Biochemist: The target is an anti-sigma factor antagonist from Nonomuraea: MQRGDSDALVRLTGDLDKLTAPLLKDALVRLFTEGRVAVVIDVAELDFCDSSGLWVLVEHQRRVSAHAGSLGIVNVHGVLQRVLDVTGLKAAFDRVVPAEL

The starting nanobody is: EVQLVESGGGVVQPGGSLRLSCAASGFTSSDYLMYWYRQAAGIERELIASISSRGRIFYVDSVKGRFTISRDNSENTMYLQMNSLRAEDTGLYYCAAIEDPGGLTVVVSDDLYWGQGTLVTVSS

The two are predicted to dock like this:
Amino acid sequence: MQRGDSDALVRLTGDLDKLTAPLLKDALVRLFTEGRVAVVIDVAELDFCDSSGLWVLVEHQRRVSAHAGSLGIVNVHGVLQRVLDVTGLKAAFDRVVPAEL
Amino acid sequence: EVQLVESGGGVVQPGGSLRLSCAASGFTSSDYLMYWYRQAAGIERELIASISSRGRIFYVDSVKGRFTISRDNSENTMYLQMNSLRAEDTGLYYCAAIEDPGGLTVVVSDDLYWGQGTLVTVSS
């Protein structure tokens, strides 16, 4: 049965930084171990993201891409949008969708 | 054991108001993130609002300006004030929650605690 399981949705709330990045990494590795390699990260409620957080996302994109998967980021806004713009790392992800506004 | 119990659902005319409540028990502290989801017939459950233990609030666009989420940490209860109700707001409203360790909460749907839902019907 293929309905309803093509992408794993991961919603982030709060601050993604050096102290919290391991929480995200652990959750993403769990999805990968379960065979869910098509992942969408929803950052609508994410208040902050630094390079440590971004690295977790880049590393996971590389991981799932090696297994015919994908990693998209949706509802991008605020600090994450600025970090992606400054670093030019939008191209590293399969899909980056800005928040509507 | 964590339990969430919704109440306050009912039948209301378009343009009317309802206030939903979600009583939480079984958490060892007030550090939990709470959500309202709704499910219309034939549609998957959708997030509509959230509130953290520190008072951070989120609404989806379809309810902004009409719905107000709040919480009373001393009573471990979350509320949803729904104003200007429309027919498309009809559905089963669920409370959900997850431990909020501070800093970051990572939500994968399997990790949420769920209530049983309360029915809201907006009759034309």

Where do they meet?

Structural biologist: Numbering each chain sequentially, the nanobody's CDR3 pairs backbone to backbone with target Arg11, Thr13 and Asp15, and covers a hydrophobic patch including target Leu12, Leu23 and Leu24. CDR2 meets an acidic target loop bearing Glu45 and Asp47. All structures and binding changes here are predictions rather than measurements.

Biochemist: What does the first step, D111G, do to the nanobody?

Structural biologist: Asp111 in CDR3 forms a salt bridge with target Arg30. The change is predicted to be very harmful. No reliable pose emerges, perhaps because glycine removes the charge and loosens the loop.

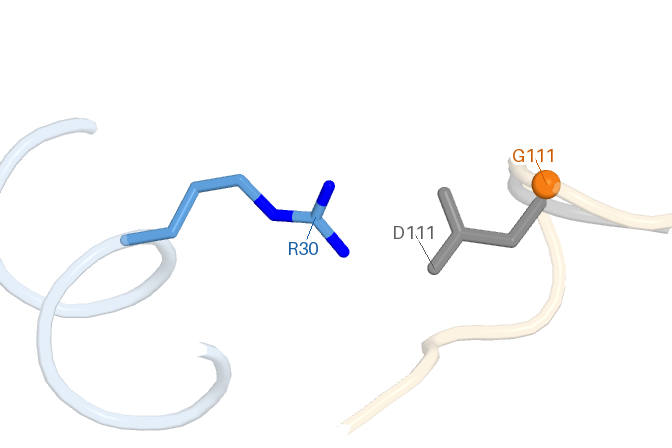
D111G near target Arg30, overlaid on the earlier pose, with the old side chain gray, the new residue orange and target residues blue. These views use one predicted model apiece and draw its polar contacts as dashes; the discussion ignores those that don't recur across predictions.

Biochemist: And T105V?

Structural biologist: The backbone of CDR3's Thr105 hydrogen-bonds to that of target Thr13. Predicted binding is weaker. Valine only grazes target residues 11 to 13, the bond disappears, and binder Val106 loses target Ala27. Since the shapes are similar, threonine's hydroxyl may help position the loop.

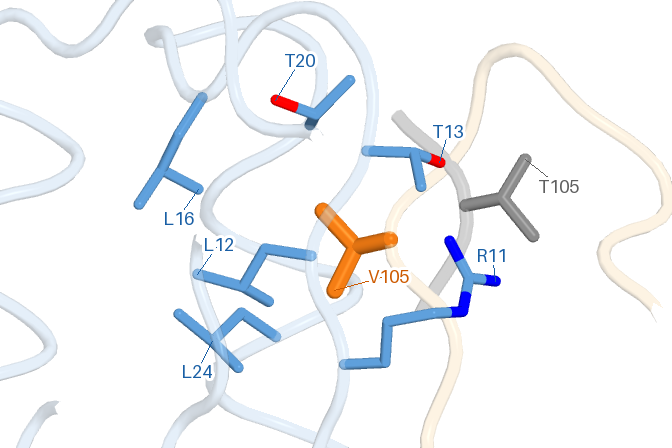
T105V with target Arg11, Leu12 and Thr13.

Biochemist: What about its neighbour, with L104N?

Structural biologist: Leu104 rests against target Asp15, Leu16 and Thr20. Asparagine is expected to hurt. It hydrogen-bonds to Asp15's backbone but loses Leu16, and the pose shifts, breaking binder Ser50's bond to target Glu45. Nonpolar packing probably steadies the original position.

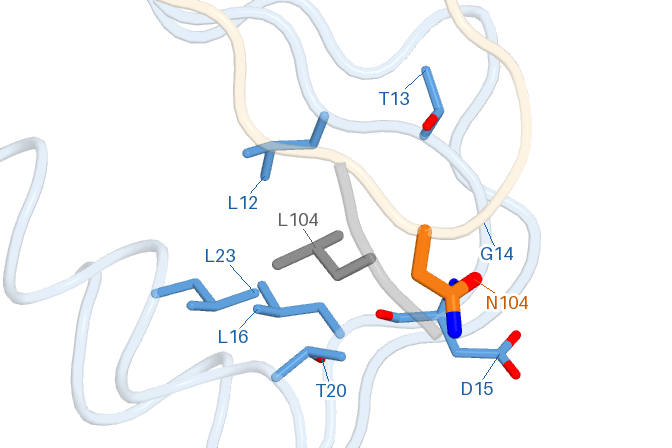
L104N with target Gly14, Asp15, Leu16 and Thr20.

Biochemist: How does L104V fare?

Structural biologist: It replaces the same leucine, and predicted binding is much weaker. No convincing complex forms. Hydrophobicity alone seems insufficient: valine is shorter and branches closer to the backbone.

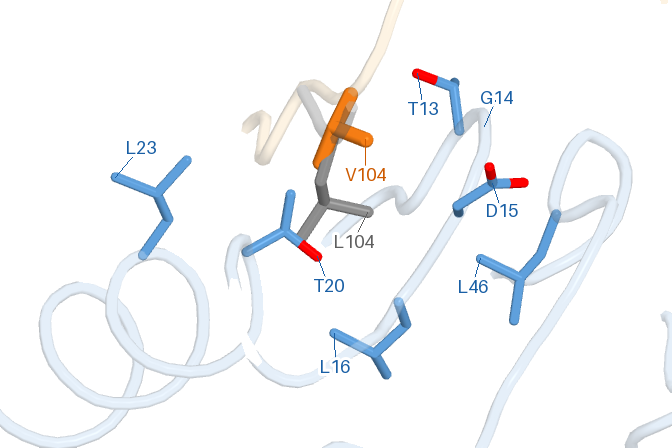
L104V with target Asp15, Leu16 and Thr20.

Biochemist: And L104H?

Structural biologist: Trading that leucine for histidine is predicted to be deleterious. The ring merely brushes target Thr13, and the pose shifts, again separating binder Ser50 from target Glue45's position. Leucine's particular shape appears to matter.

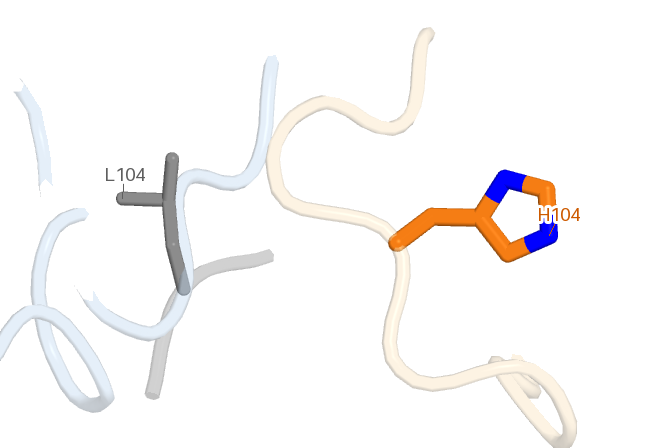
L104H, with the old binder overlaid on the new pose.

Biochemist: What happens with V108W and D111Y together?

Structural biologist: In CDR3, Val108 touches target Val10, while Asp111 pairs with target Arg30. The combination is expected to hurt badly. It yields no dependable pose, and this step cannot separate added bulk from lost charge.

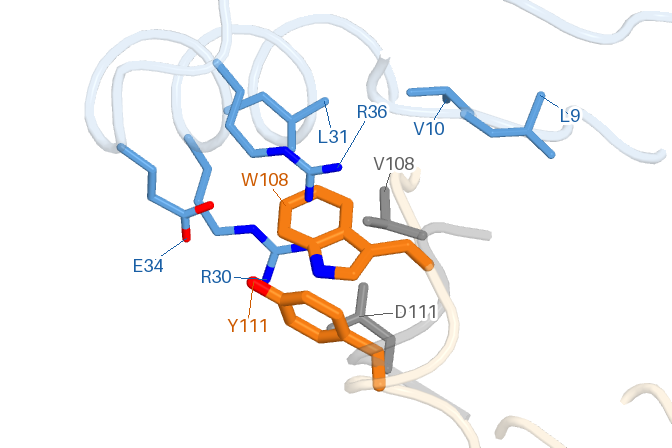
V108W and D111Y overlaid on the earlier pose, near target Val10, Arg30 and Leu31.

Biochemist: And V108W alone?

Structural biologist: Only the valine against target Val10 is replaced. Predicted binding is again far weaker, with no settled pose. Tryptophan is thus sufficient for the damage, probably through crowding. The starting sequence remains the working design.

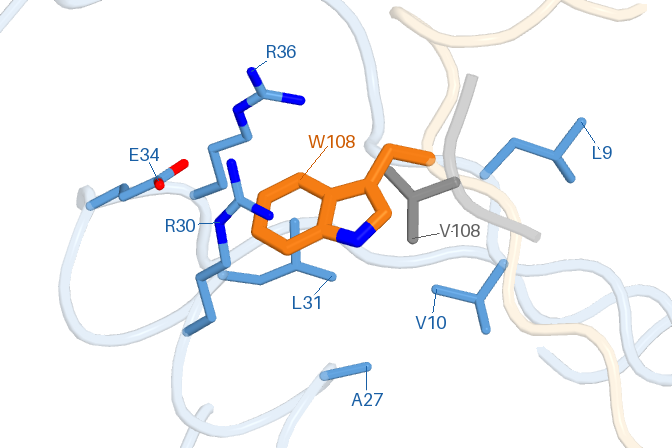
V108W with target Val10, Ala27 and Leu31.

Biochemist: What does S109E do?

Structural biologist: Ser109 in CDR3 has no persistent target contact. The change is predicted to be beneficial and enters the working design. Glutamate just reaches target Leu9, while binder Arg56 gains packing against target Glu45. Its charge may suit the target's nearby arginines, though these contacts don't establish that.

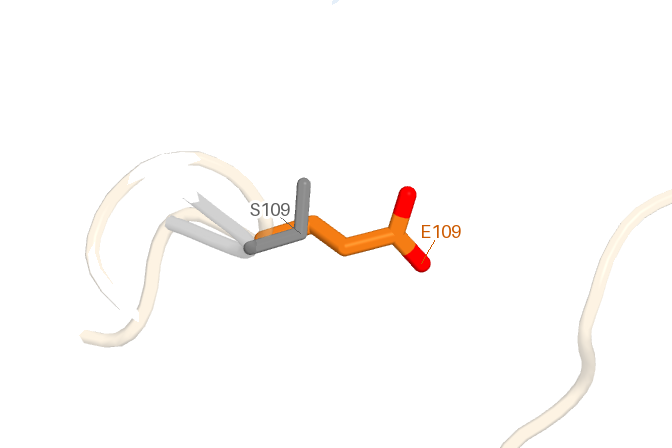
S109E, with no target residue close enough to draw.

Biochemist: How about F58L in CDR2?

Structural biologist: Phe58 lies against target Ala44 and Glu45. Leucine is predicted to be neutral and is not kept. It retains only the Glu45 contact, apparently enough for a nonpolar side chain to match phenylalanine.

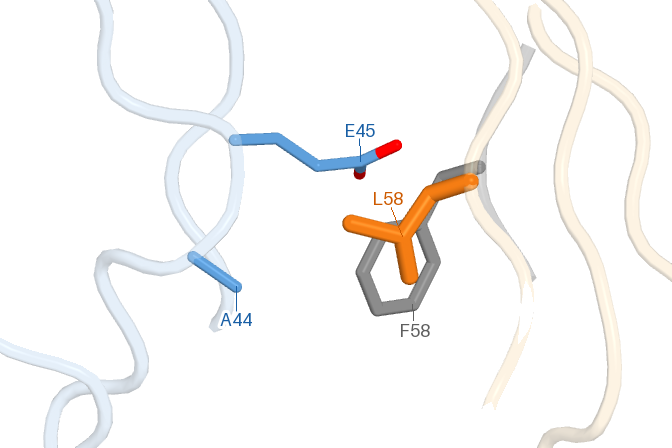
F58L with target Ala44 and Glu45.

Biochemist: And S50K?

Structural biologist: Ser50 in CDR2 hydrogen-bonds to target Glu45. Lysine is predicted to be highly deleterious. The nanobody cannot be placed reliably, suggesting too little room for a long side chain despite its complementary charge.

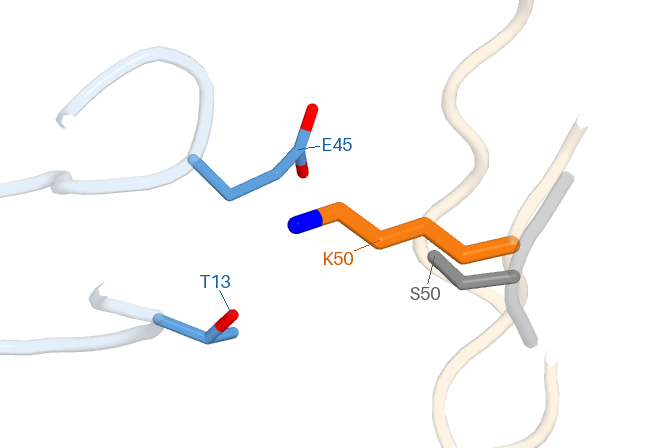
S50K with target Thr13 and Glu45.

Biochemist: What about V107R?

Structural biologist: Val107 in CDR3 pairs its backbone with target Arg11. Predicted binding is much weaker. No trustworthy pose remains, plausibly because the new arginine crowds and repels the target's.

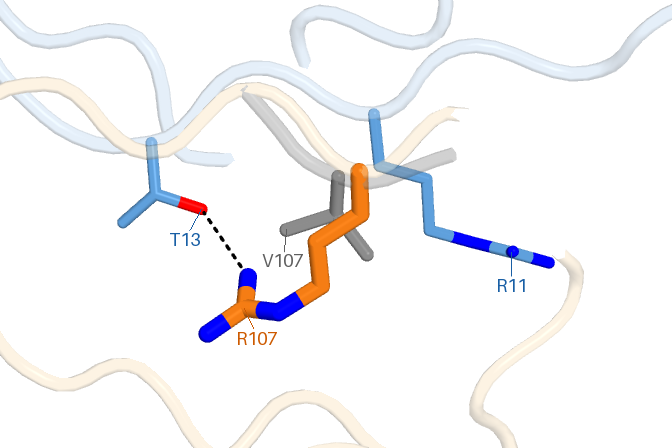
V107R with target Arg11 and Thr13.

Biochemist: How does F58Y fare?

Structural biologist: The working design still has Phe58 against target Ala44 and Glu45. Tyrosine is expected to help and is carried forward. It touches the same residues, so the contacts leave the gain unexplained, although a hydroxyl may suit this polar loop.

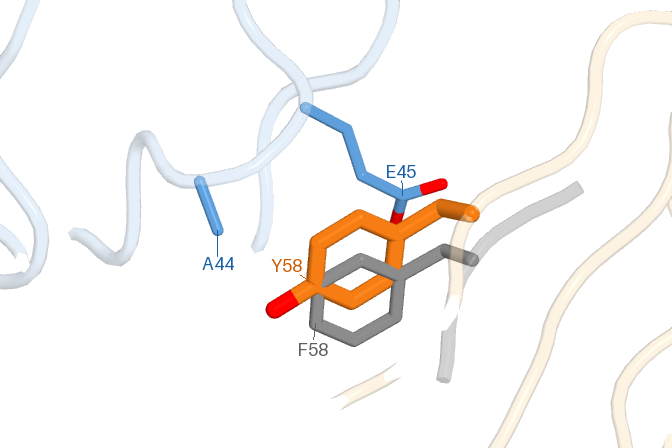
F58Y with target Ala44 and Glu45.

Biochemist: And Y58Q?

Structural biologist: This removes the ring covering those two residues and is predicted to be harmful, so tyrosine stays. Glutamine touches only target Glu45. Leucine also loses Ala44 yet matches phenylalanine, so that contact is probably only part of the explanation.

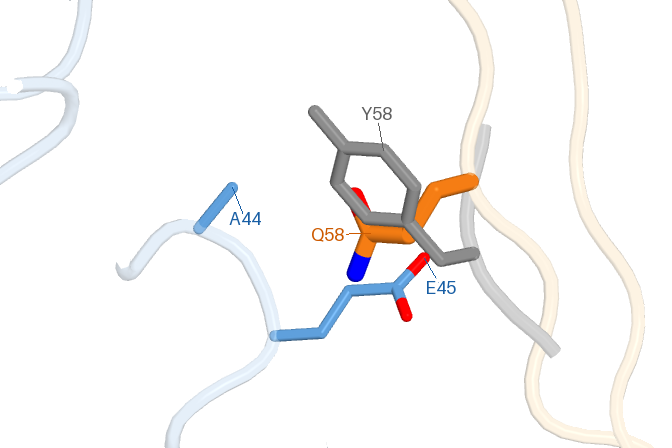
Y58Q with target Ala44 and Glu45.

Biochemist: What happens with S29F and I98T together?

Structural biologist: Neither Ser29 in CDR1 nor Ile98 in CDR3 consistently touches the target. Predicted binding is much stronger, and both changes join the working design. The new residues also lack lasting contacts. However, binder Tyr35 now meets target Arg11, and binder Glu109 gains packing and a backbone hydrogen bond with target Leu9. Binder Asp61 and Asp110 no longer sit near the like charges of target Glu100 and Glu34, respectively. The effect is probably indirect, through loop shape, and neither change can be credited alone.

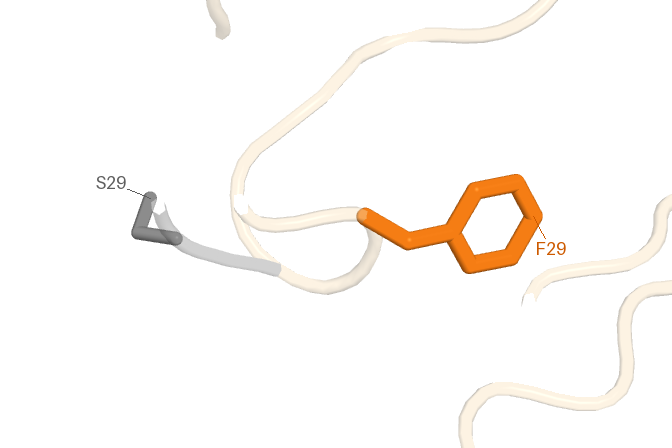
S29F, with the old binder overlaid on the new pose.

Biochemist: What does V107Q do?

Structural biologist: Val107 still makes its backbone bond to target Arg11. Glutamine is expected to hurt greatly. It keeps that bond and adds hydrogen bonding to Arg11, but binder Tyr35 and Glu109 lose their packing on target Arg11 and Leu9. As with arginine, a long polar side chain seems to disturb the surrounding fit.

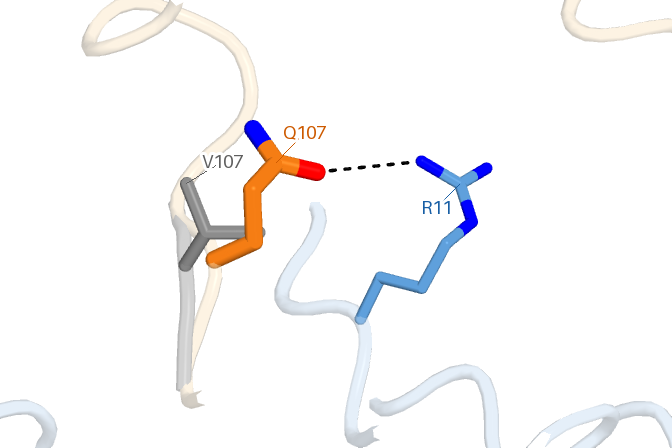
V107Q with target Arg11.

Biochemist: And V106W?

Structural biologist: Val106 in CDR3 nestles among target Leu12, Leu23 and Leu24. Tryptophan is predicted to be severely harmful. No credible pose results, probably because the ring overfills the pocket.

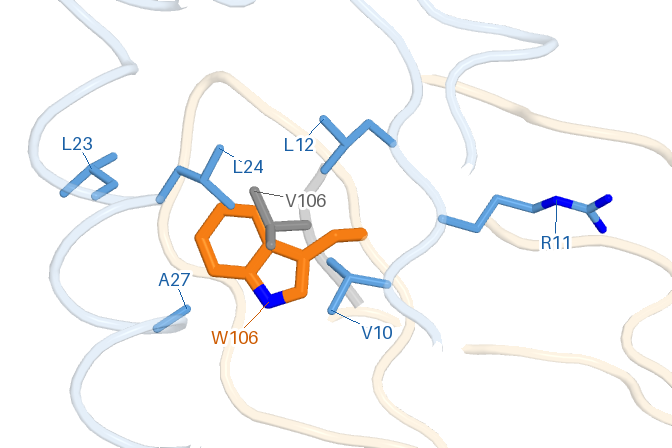
V106W with target Leu12, Leu23 and Leu24.

Biochemist: Which design comes out best?

Structural biologist: The one carrying S29F, F58Y, I98T and S109E, with far stronger predicted binding than the start: EVQLVESGGGVVQPGGSLRLSCAASGFTFSDYLMYWYRQAAGIERELIASISSRGRIYYVDSVKGRFTISRDNSENTMYLQMNSLRAEDTGLYYCAATEDPGGLTVVVEDDLYWGQGTLVTVSS

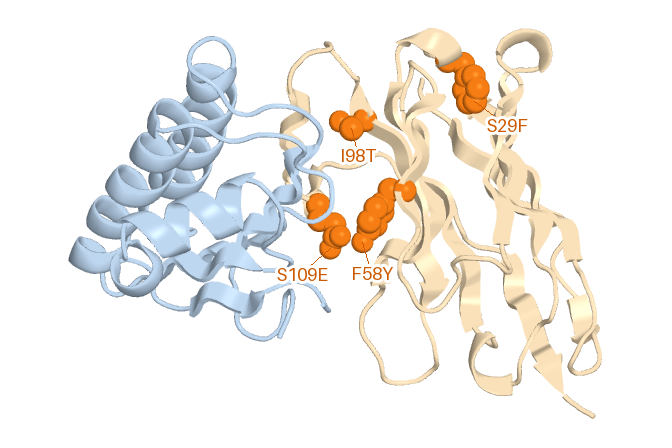
The final complex, with the target pale blue, the binder pale orange and side chains differing from the start as orange spheres.

Biochemist: What does this target want from a binder?

Structural biologist: The predictions favor a CDR3 whose backbone pairs with target Leu9, Arg11, Thr13 and Asp15. Along it, they prefer binder Leu104, Thr105 and compact valines at 106 to 108. Acidic residues suit the next stretch: in the final model, binder Glu109 forms salt bridges with target Arg3 and Arg11, and binder Asp110 with target Arg36. Binder Asp111 seems worth keeping, although its original salt bridge is absent there.

Against the target's acidic loop, the favored design places a small Ser50, a positive Arg56 and an aromatic Tyr58. Binder Phe29 and Thr98 are favored as a pair, without direct contact. The predictions argue against tryptophan at binder positions 106 and 108, lysine at 50, and long polar residues at 107, even where an opposite charge or extra hydrogen bond looks attractive.